# Substitutions in a minibinder against a Desulfobacterales HTH protein

The target was a DNA binding HTH domain-containing protein from Desulfobacterales, possibly a single domain of it.

Target sequence: MKVQQDKQTDYQDNTIFSPLLALPTLKQMVDCLIDEAISRTNNITEASKLLGISRQSLSKRIKRAKAYGRT

Starting binder: SERDRRAKERSAREILDFVIEVKRKGEVYMRRTKKVPVTFKGRTYILDVVIEDGLLSVSLGGEVFVMRLDVSPSLLYRRLQLVIHLLALAQQ

Predicted starting complex, target first:
Amino acid sequence: MKVQQDKQTDYQDNTIFSPLLALPTLKQMVDCLIDEAISRTNNITEASKLLGISRQSLSKRIKRAKAYGRT
Amino acid sequence: SERDRRAKERSAREILDFVIEVKRKGEVYMRRTKKVPVTFKGRTYILDVVIEDGLLSVSLGGEVFVMRLDVSPSLLYRRLQLVIHLLALAQQ
Repeated sequence: MKVQQDKQTDYQDNTIFSPLLALPTLKQMVDCLIDEAISRTNNITEASKLLGISRQSLSKRIKRAKAYGRT
Repeated sequence: SERDRRAKERSAREILDFVIEVKRKGEVYMRRTKKVPVTFKGRTYILDVVIEDGLLSVSLGGEVFVMRLDVSPSLLYRRLQLVIHLLALAQQ
């Protein structure tokens, strides 16, 4: 038996990346996730908790990202 | 950050409205373009938006994401916010 909500979605509407023809790179997604966590908390310790990593690891990643993304 | 979130939402809305307009006119296979501003971390960038061959391309600074148009408007809107974030962050 078909479910009536088929008319809204053609195929795989519910996959996280389904509209995108190419996936973002790992670096793009990691940098974006870090930026989002910091934006939500304004606090590195709280951001690290959201990300499931240590504060030290997050601080290191932020330093690395700033060194590469200064443009 | 709240400012950056609102700016991404406004730019994503503007792109979505452009998609809706092009779809309404039946022009998704013609080449249609629009320049959409976004402010991110105190700087304003101009996104290059192209609808051509049934696909949506959003680009900035040599980076591009290509998206299908046969998805729900709400999904497209949410993915546009992600795409804008990825593109703008690459300029940092």

Every structure and outcome here was a computed prediction rather than a laboratory measurement.

## Candidate 1: L55E/E63Q/S72N

The binder was changed by L55E/E63Q/S72N, and predicted binding was impaired. E55 still lay against target L21, Q63 gained a hydrogen bond to target Q28, and N72 lost the serine's faint contact with target D13. A charge beside a nonpolar leucine may have outweighed the new bond, although no substitution was isolated. The starting binder remained the working design.

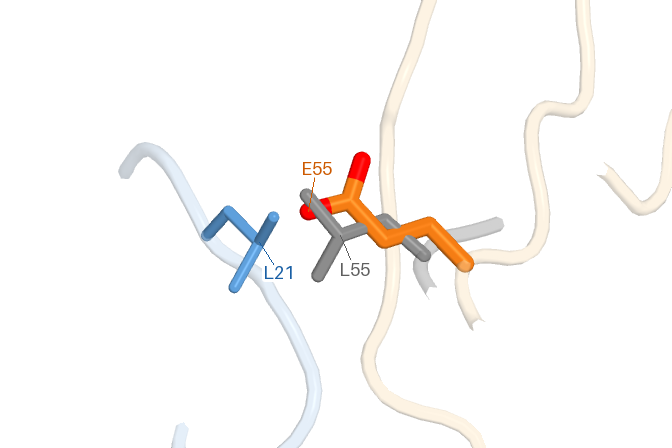
L55E beside target L21, with the old side chain gray, the new one orange and target residues blue. In every panel, a dashed line is a polar contact in that particular model; a bond that most other predictions lack is treated as absent in the text.

## Candidate 2: F65L

The model suggested that F65L left affinity far lower. On the binder's fourth strand, F65 had rested against target L20 and P24, and with leucine no reliable complex was predicted. The smaller side chain may have covered too little nonpolar surface in this background. Phenylalanine stayed.

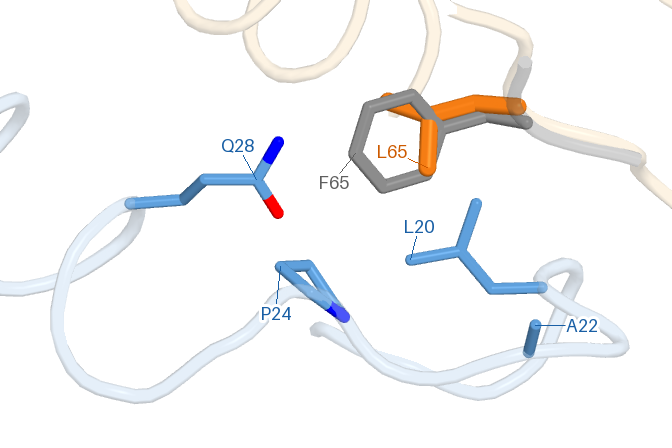
F65L with target L20, A22, P24 and Q28.

## Candidate 3: F40L/K41R/Q92R

F40L/K41R/Q92R greatly destabilized the modelled complex. R41 preserved the salt bridge to target D35, while L40 lost a marginal contact with it. At the binder's C-terminus, R92 exchanged a backbone hydrogen bond with target R70 for another salt bridge to D35, and binder L86 lost contact with target M29. Extra charge pairing did not rescue the combination, which was discarded.

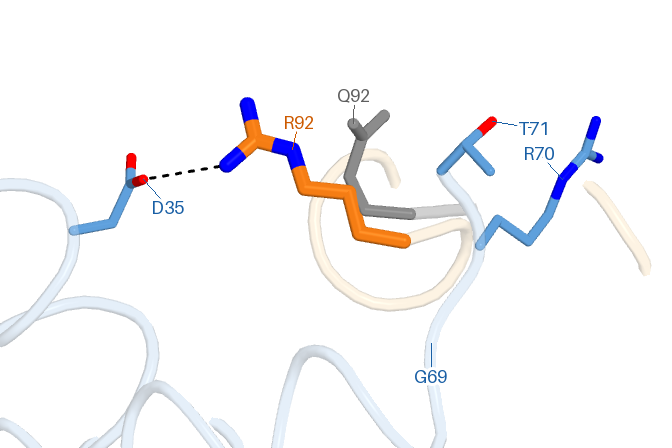
Q92R with target D35, G69, R70 and T71.

## Candidate 4: K8I

K8I seemed to hurt predicted binding severely. K8, in the binder's first helix, had no persistent target contact, yet the variant could not be placed confidently. The contacts did not explain this, and lysine was retained.

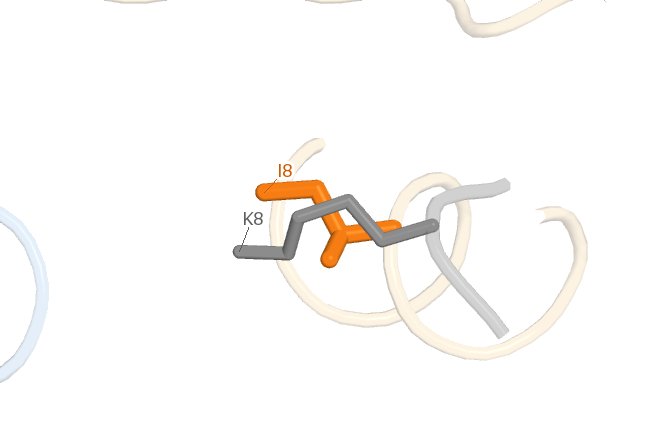
K8I, with no target residue near enough to be drawn.

## Candidate 5: F65W

F65W enhanced predicted binding. Where phenylalanine had met target L20 and P24, tryptophan met L23, P24 and Q28. Binder L82 also took over from L86 in contacting target M29. The broader ring probably fitted the surface where the target's loop runs into its helix. This became the working design.

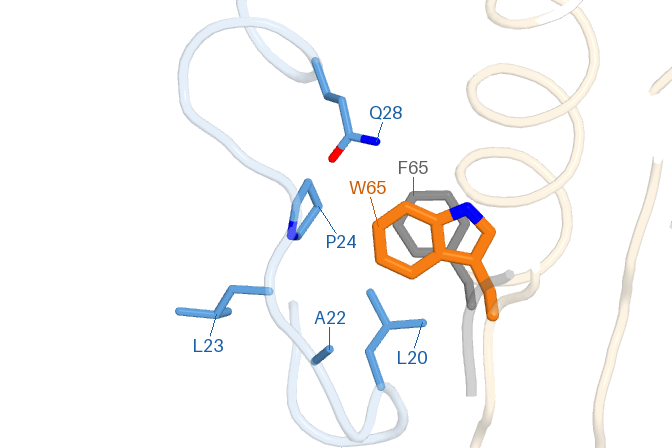
F65W with target L20, A22, L23, P24 and Q28.

## Candidate 6: E63D

The model suggested that E63D left affinity about where it was. Shortening this acidic side chain on the fourth strand removed a glancing contact with target Q28, which apparently contributed little. The working design kept E63.

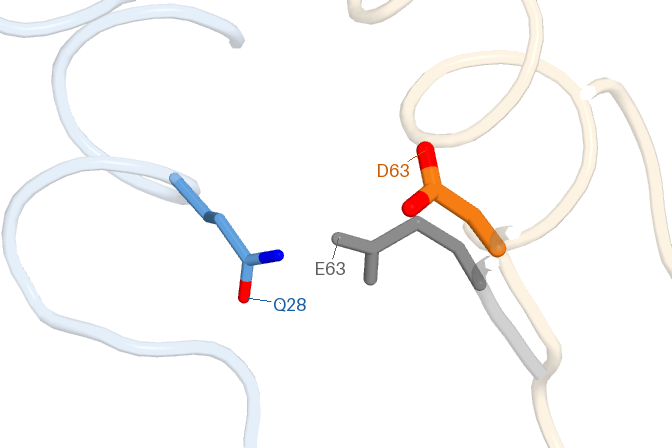
E63D near target Q28.

## Candidate 7: R68V

R68V destabilized the predicted complex. In a binder loop, R68 had hydrogen-bonded to the backbone of target S18 and leaned on L21. Valine did neither, although it touched target P19 and kept the backbone hydrogen bond to it. Elsewhere, binder L75 lost P19, and binder R5 paired with target E36 while approaching the like charge of target R40. Arginine's reach and hydrogen-bond donors probably suited this loop better, and it stayed.

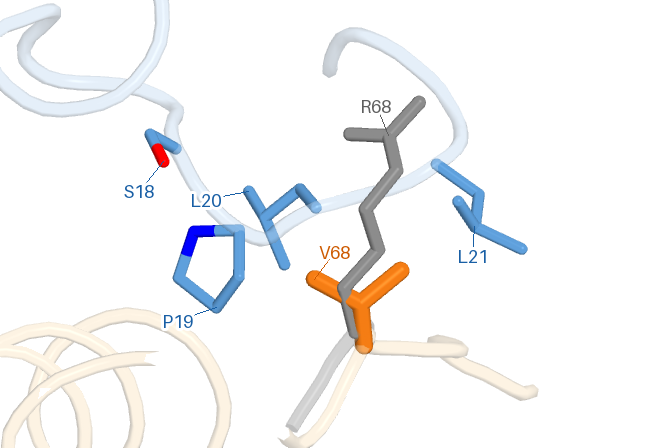
R68V with target S18, P19, L20 and L21.

## Candidate 8: F40R/L55Q/L86R

F40R/L55Q/L86R appeared very damaging to predicted binding, leaving no dependable binding arrangement. Binder F40 had only brushed target D35, but L55 had contacted target L21, and L86, in the second helix, had sat against target P24, Q28 and C32. Polar replacements for these leucines plausibly spoiled the packing, though their separate effects were unknown. None was carried forward.

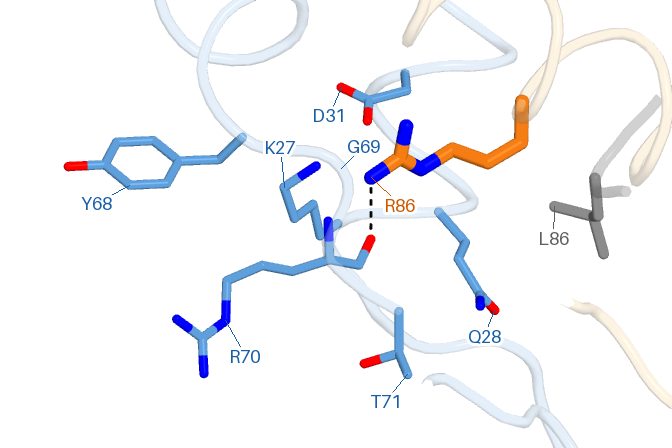
L86R with target K27, Q28, D31, Y68, G69, R70 and T71.

## Candidate 9: F40W/V66T/V71I

With F40W/V66T/V71I, computed binding was greatly impaired. W40 still only grazed target D35, and T66 kept both the backbone hydrogen bond and the packing with target L21. I71 reached target D13 as well as P19, while binder L75 lost P19. These modest shifts did not account for so large a decline. The working design was unchanged.

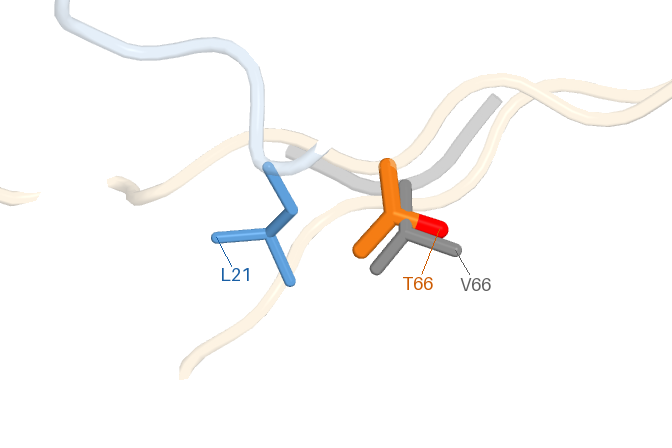
V66T beside target L21.

## Candidate 10: L89E

The model put affinity far lower after L89E and found no convincing complex. L89, late in the binder's second helix, had lain against target C32 and D35. Glutamate probably both removed nonpolar cover from the cysteine and repelled the aspartate. Leucine was kept.

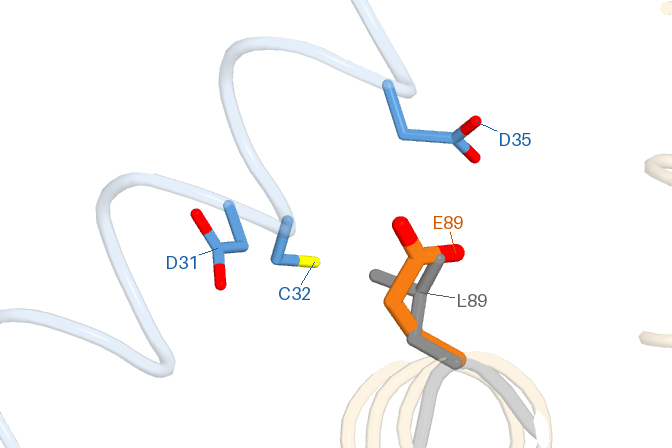
L89E, overlaid on the earlier design's pose, with target D31, C32 and D35.

## Candidate 11: L75T

L75T left the modelled complex about as stable as before. Threonine maintained this second-helix contact with target P19, suggesting that a smaller, partly polar side chain was sufficient. With no clear gain, L75 stayed.

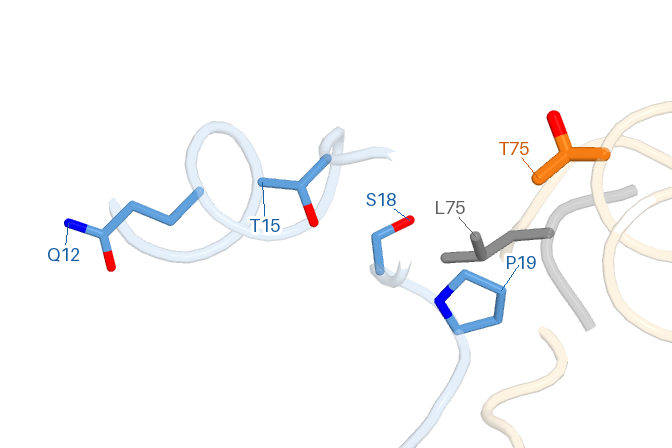
L75T with target Q12, T15, S18 and P19.

## Candidate 12: K41Q/E63D/R68P

K41Q/E63D/R68P seemed to hurt predicted binding badly, and no trustworthy pose emerged. Glutamine could not reproduce K41's salt bridge to target D35. Proline lacked both the backbone NH and the long side chain with which R68 could engage target S18, P19 and L21. Since E63D alone had been tolerated, these were the likelier causes. The candidate was dropped.

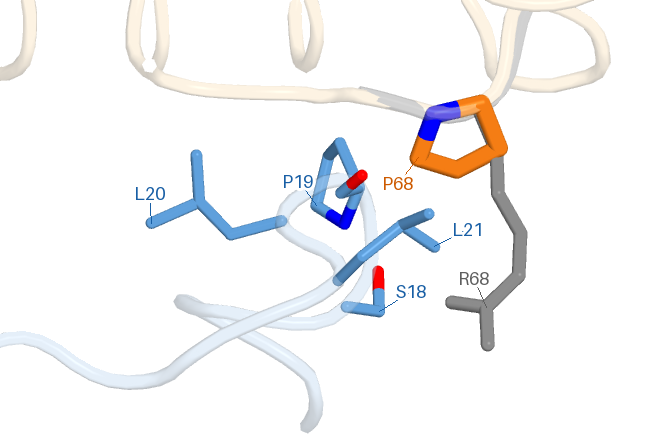
R68P, overlaid on the earlier design's pose, with target S18, P19, L20 and L21.

## Candidate 13: M67K/R68L/Q92E

M67K/R68L/Q92E brought a large impairment of predicted binding, with no reliable placement on the target. Binder M67 had covered target P19 and L20, a poor setting for lysine's charge. Leucine could not replace R68's side-chain hydrogen bonding, and Q92 had been bonded through its backbone to target R70. Disruption along the target loop was a plausible but unisolated cause. None of the substitutions was kept.

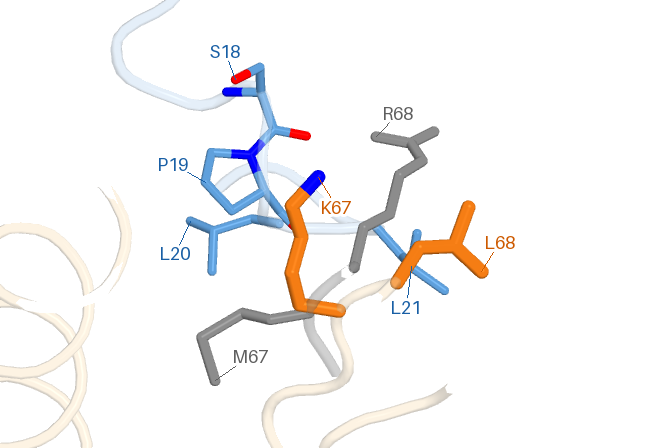
R68L and M67K, overlaid on the earlier design's pose, with target S18, P19, L20 and L21.

## Candidate 14: V83A

The model suggested much lower affinity for V83A and could not settle on a complex. V83, in the binder's second helix, had made only slight contact with target L20, seemingly too little to explain the result. It may instead have supported the binder's own packing. Valine remained.

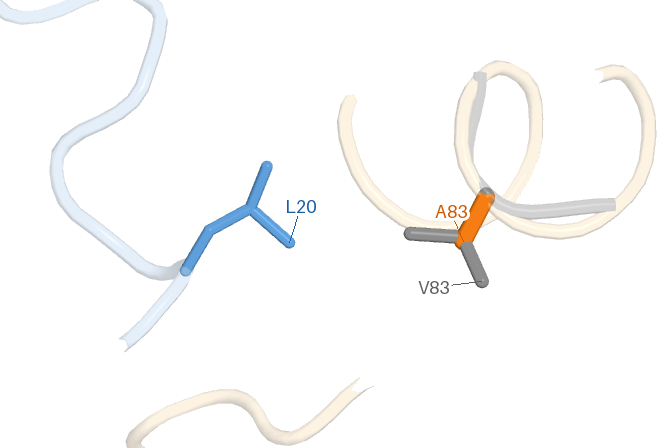
V83A, overlaid on the earlier design's pose, beside target L20.

## Candidate 15: Q92E

Q92E left the predicted stability of the complex essentially unchanged. The hydrogen bond to target R70 survived, as suited an interaction made by the binder's backbone. This pointed toward M67K or R68L as the source of candidate 13's decline. Q92 was retained.

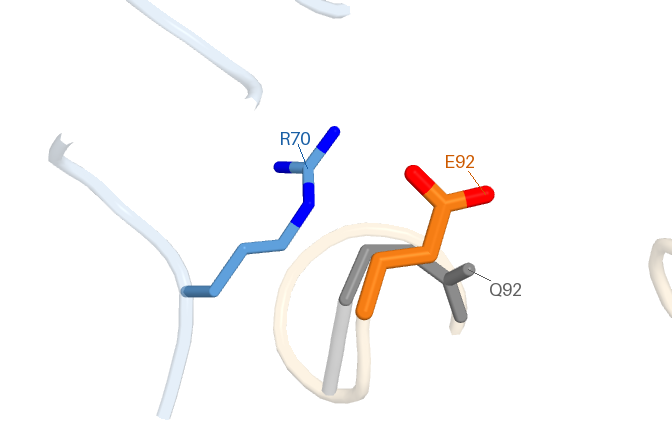
Q92E beside target R70.

## Candidate 16: K8R/V49A/R79T

K8R/V49A/R79T seemed to help predicted binding. R8 formed a salt bridge with target E36 that lysine had not made, perhaps through arginine's longer reach. In the second helix, T79 kept the hydrogen bond to the backbone of target I16, while its packing shifted from I16 and P19 to P19 and L20. Position 49, on the second strand, had no lasting target contact in either form. Credit could not be divided, and all three joined the working design.

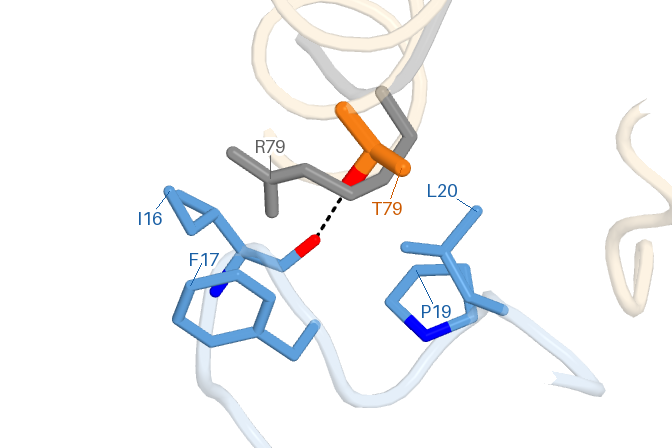
R79T with target I16, F17, P19 and L20.

## Candidate 17: R8K/W65F/T79R

R8K/W65F/T79R greatly impaired modelled binding. The salt bridge to target E36 disappeared, F65 returned to target L20 and P24, and R79 returned to packing against I16 and P19. Binder L82 lost target M29, and contacts gained by V83, L86 and L89 with target L20, M29 and D31, respectively, did not compensate. This was the starting binder with only V49A, so alanine alone did not carry the gains. The reversions were rejected.

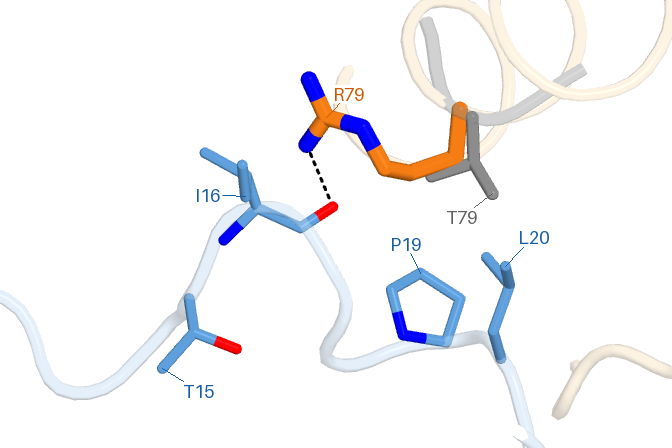
T79R with target T15, I16, P19 and L20.

## Candidate 18: W65L

The model suggested that W65L left affinity roughly as before. Leucine touched target L20 in place of L23, P24 and Q28, and binder L86 regained target M29. Leucine here had been very costly in candidate 2, so its effect depended on the background. Perhaps the substitutions from candidate 16 had reduced reliance on a large ring. W65 stayed.

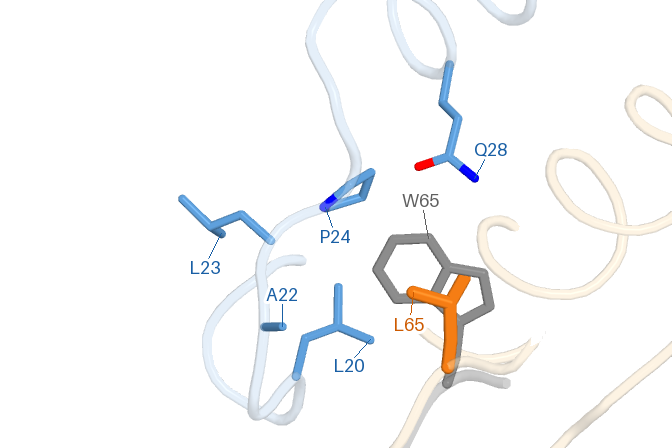
W65L with target L20, A22, L23, P24 and Q28.

## Candidate 19: S1T/L75Y/T79E

S1T/L75Y/T79E strongly destabilized the computed complex. T1 kept its backbone hydrogen bond to target S39, while Y75 left target P19 to touch and hydrogen-bond with N14. E79 still met target P19 and L20 but lost the bond to the I16 backbone, possibly because glutamate, unlike arginine or threonine, has no side-chain donor. Binder L82 also lost target F17, while W65 gained L20. No single cause was isolated, and the candidate was set aside.

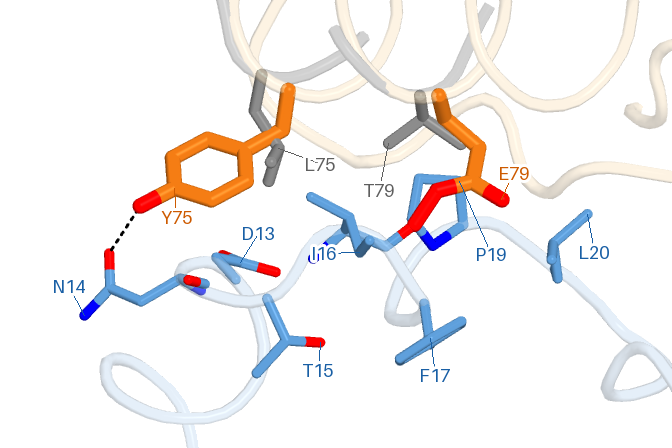
L75Y and T79E with target D13, N14, T15, I16, F17, P19 and L20.

## The final design

Candidate 16 was the best overall. It carried K8R/V49A/F65W/R79T and was predicted to bind far better than the starting binder, with a confidently modelled interface.

Final sequence: SERDRRARERSAREILDFVIEVKRKGEVYMRRTKKVPVTFKGRTYILDAVIEDGLLSVSLGGEVWVMRLDVSPSLLYRTLQLVIHLLALAQQ

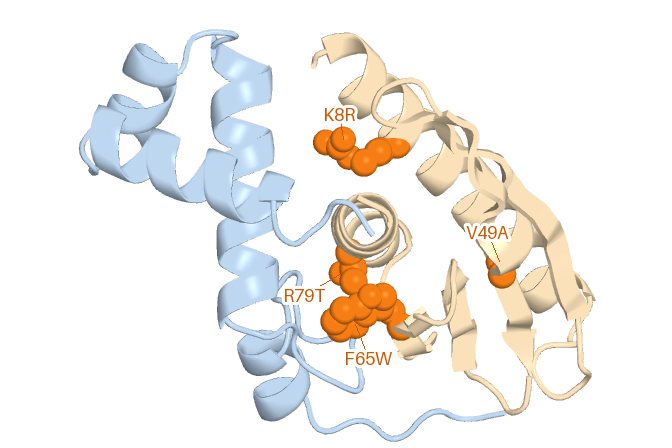
The final complex, with the target pale blue, the binder pale orange and side chains that differ from the start as orange spheres.

## What the predictions favored

Along the target loop from I16 to P24, the predictions favored nonpolar cover from binder L55, V66, M67 and V71, together with backbone hydrogen bonds from positions 66 and 68. Arginine was preferred at 68, where it also bonded to target S18. The best design had a small hydrogen-bond donor at 79, and either leucine or threonine served at 75. Tryptophan improved on phenylalanine at 65, while leucine was tolerated only in the later background.

Against the target helix, the favored arrangement placed binder leucines 82, 86 and 89 along M29, Q28 and C32. Binder K41 and H85 engaged target D35, and R8 paired with E36. Conservative changes at 63 and 92 mattered little.

The predictions argued against an acid at 89 and, less directly because other substitutions came with them, against polar or charged residues at 55, 67 and 86 or an acid at 79. They also warned against isoleucine at 8 and alanine at 83, where sparse target contact had not made a residue safe to replace.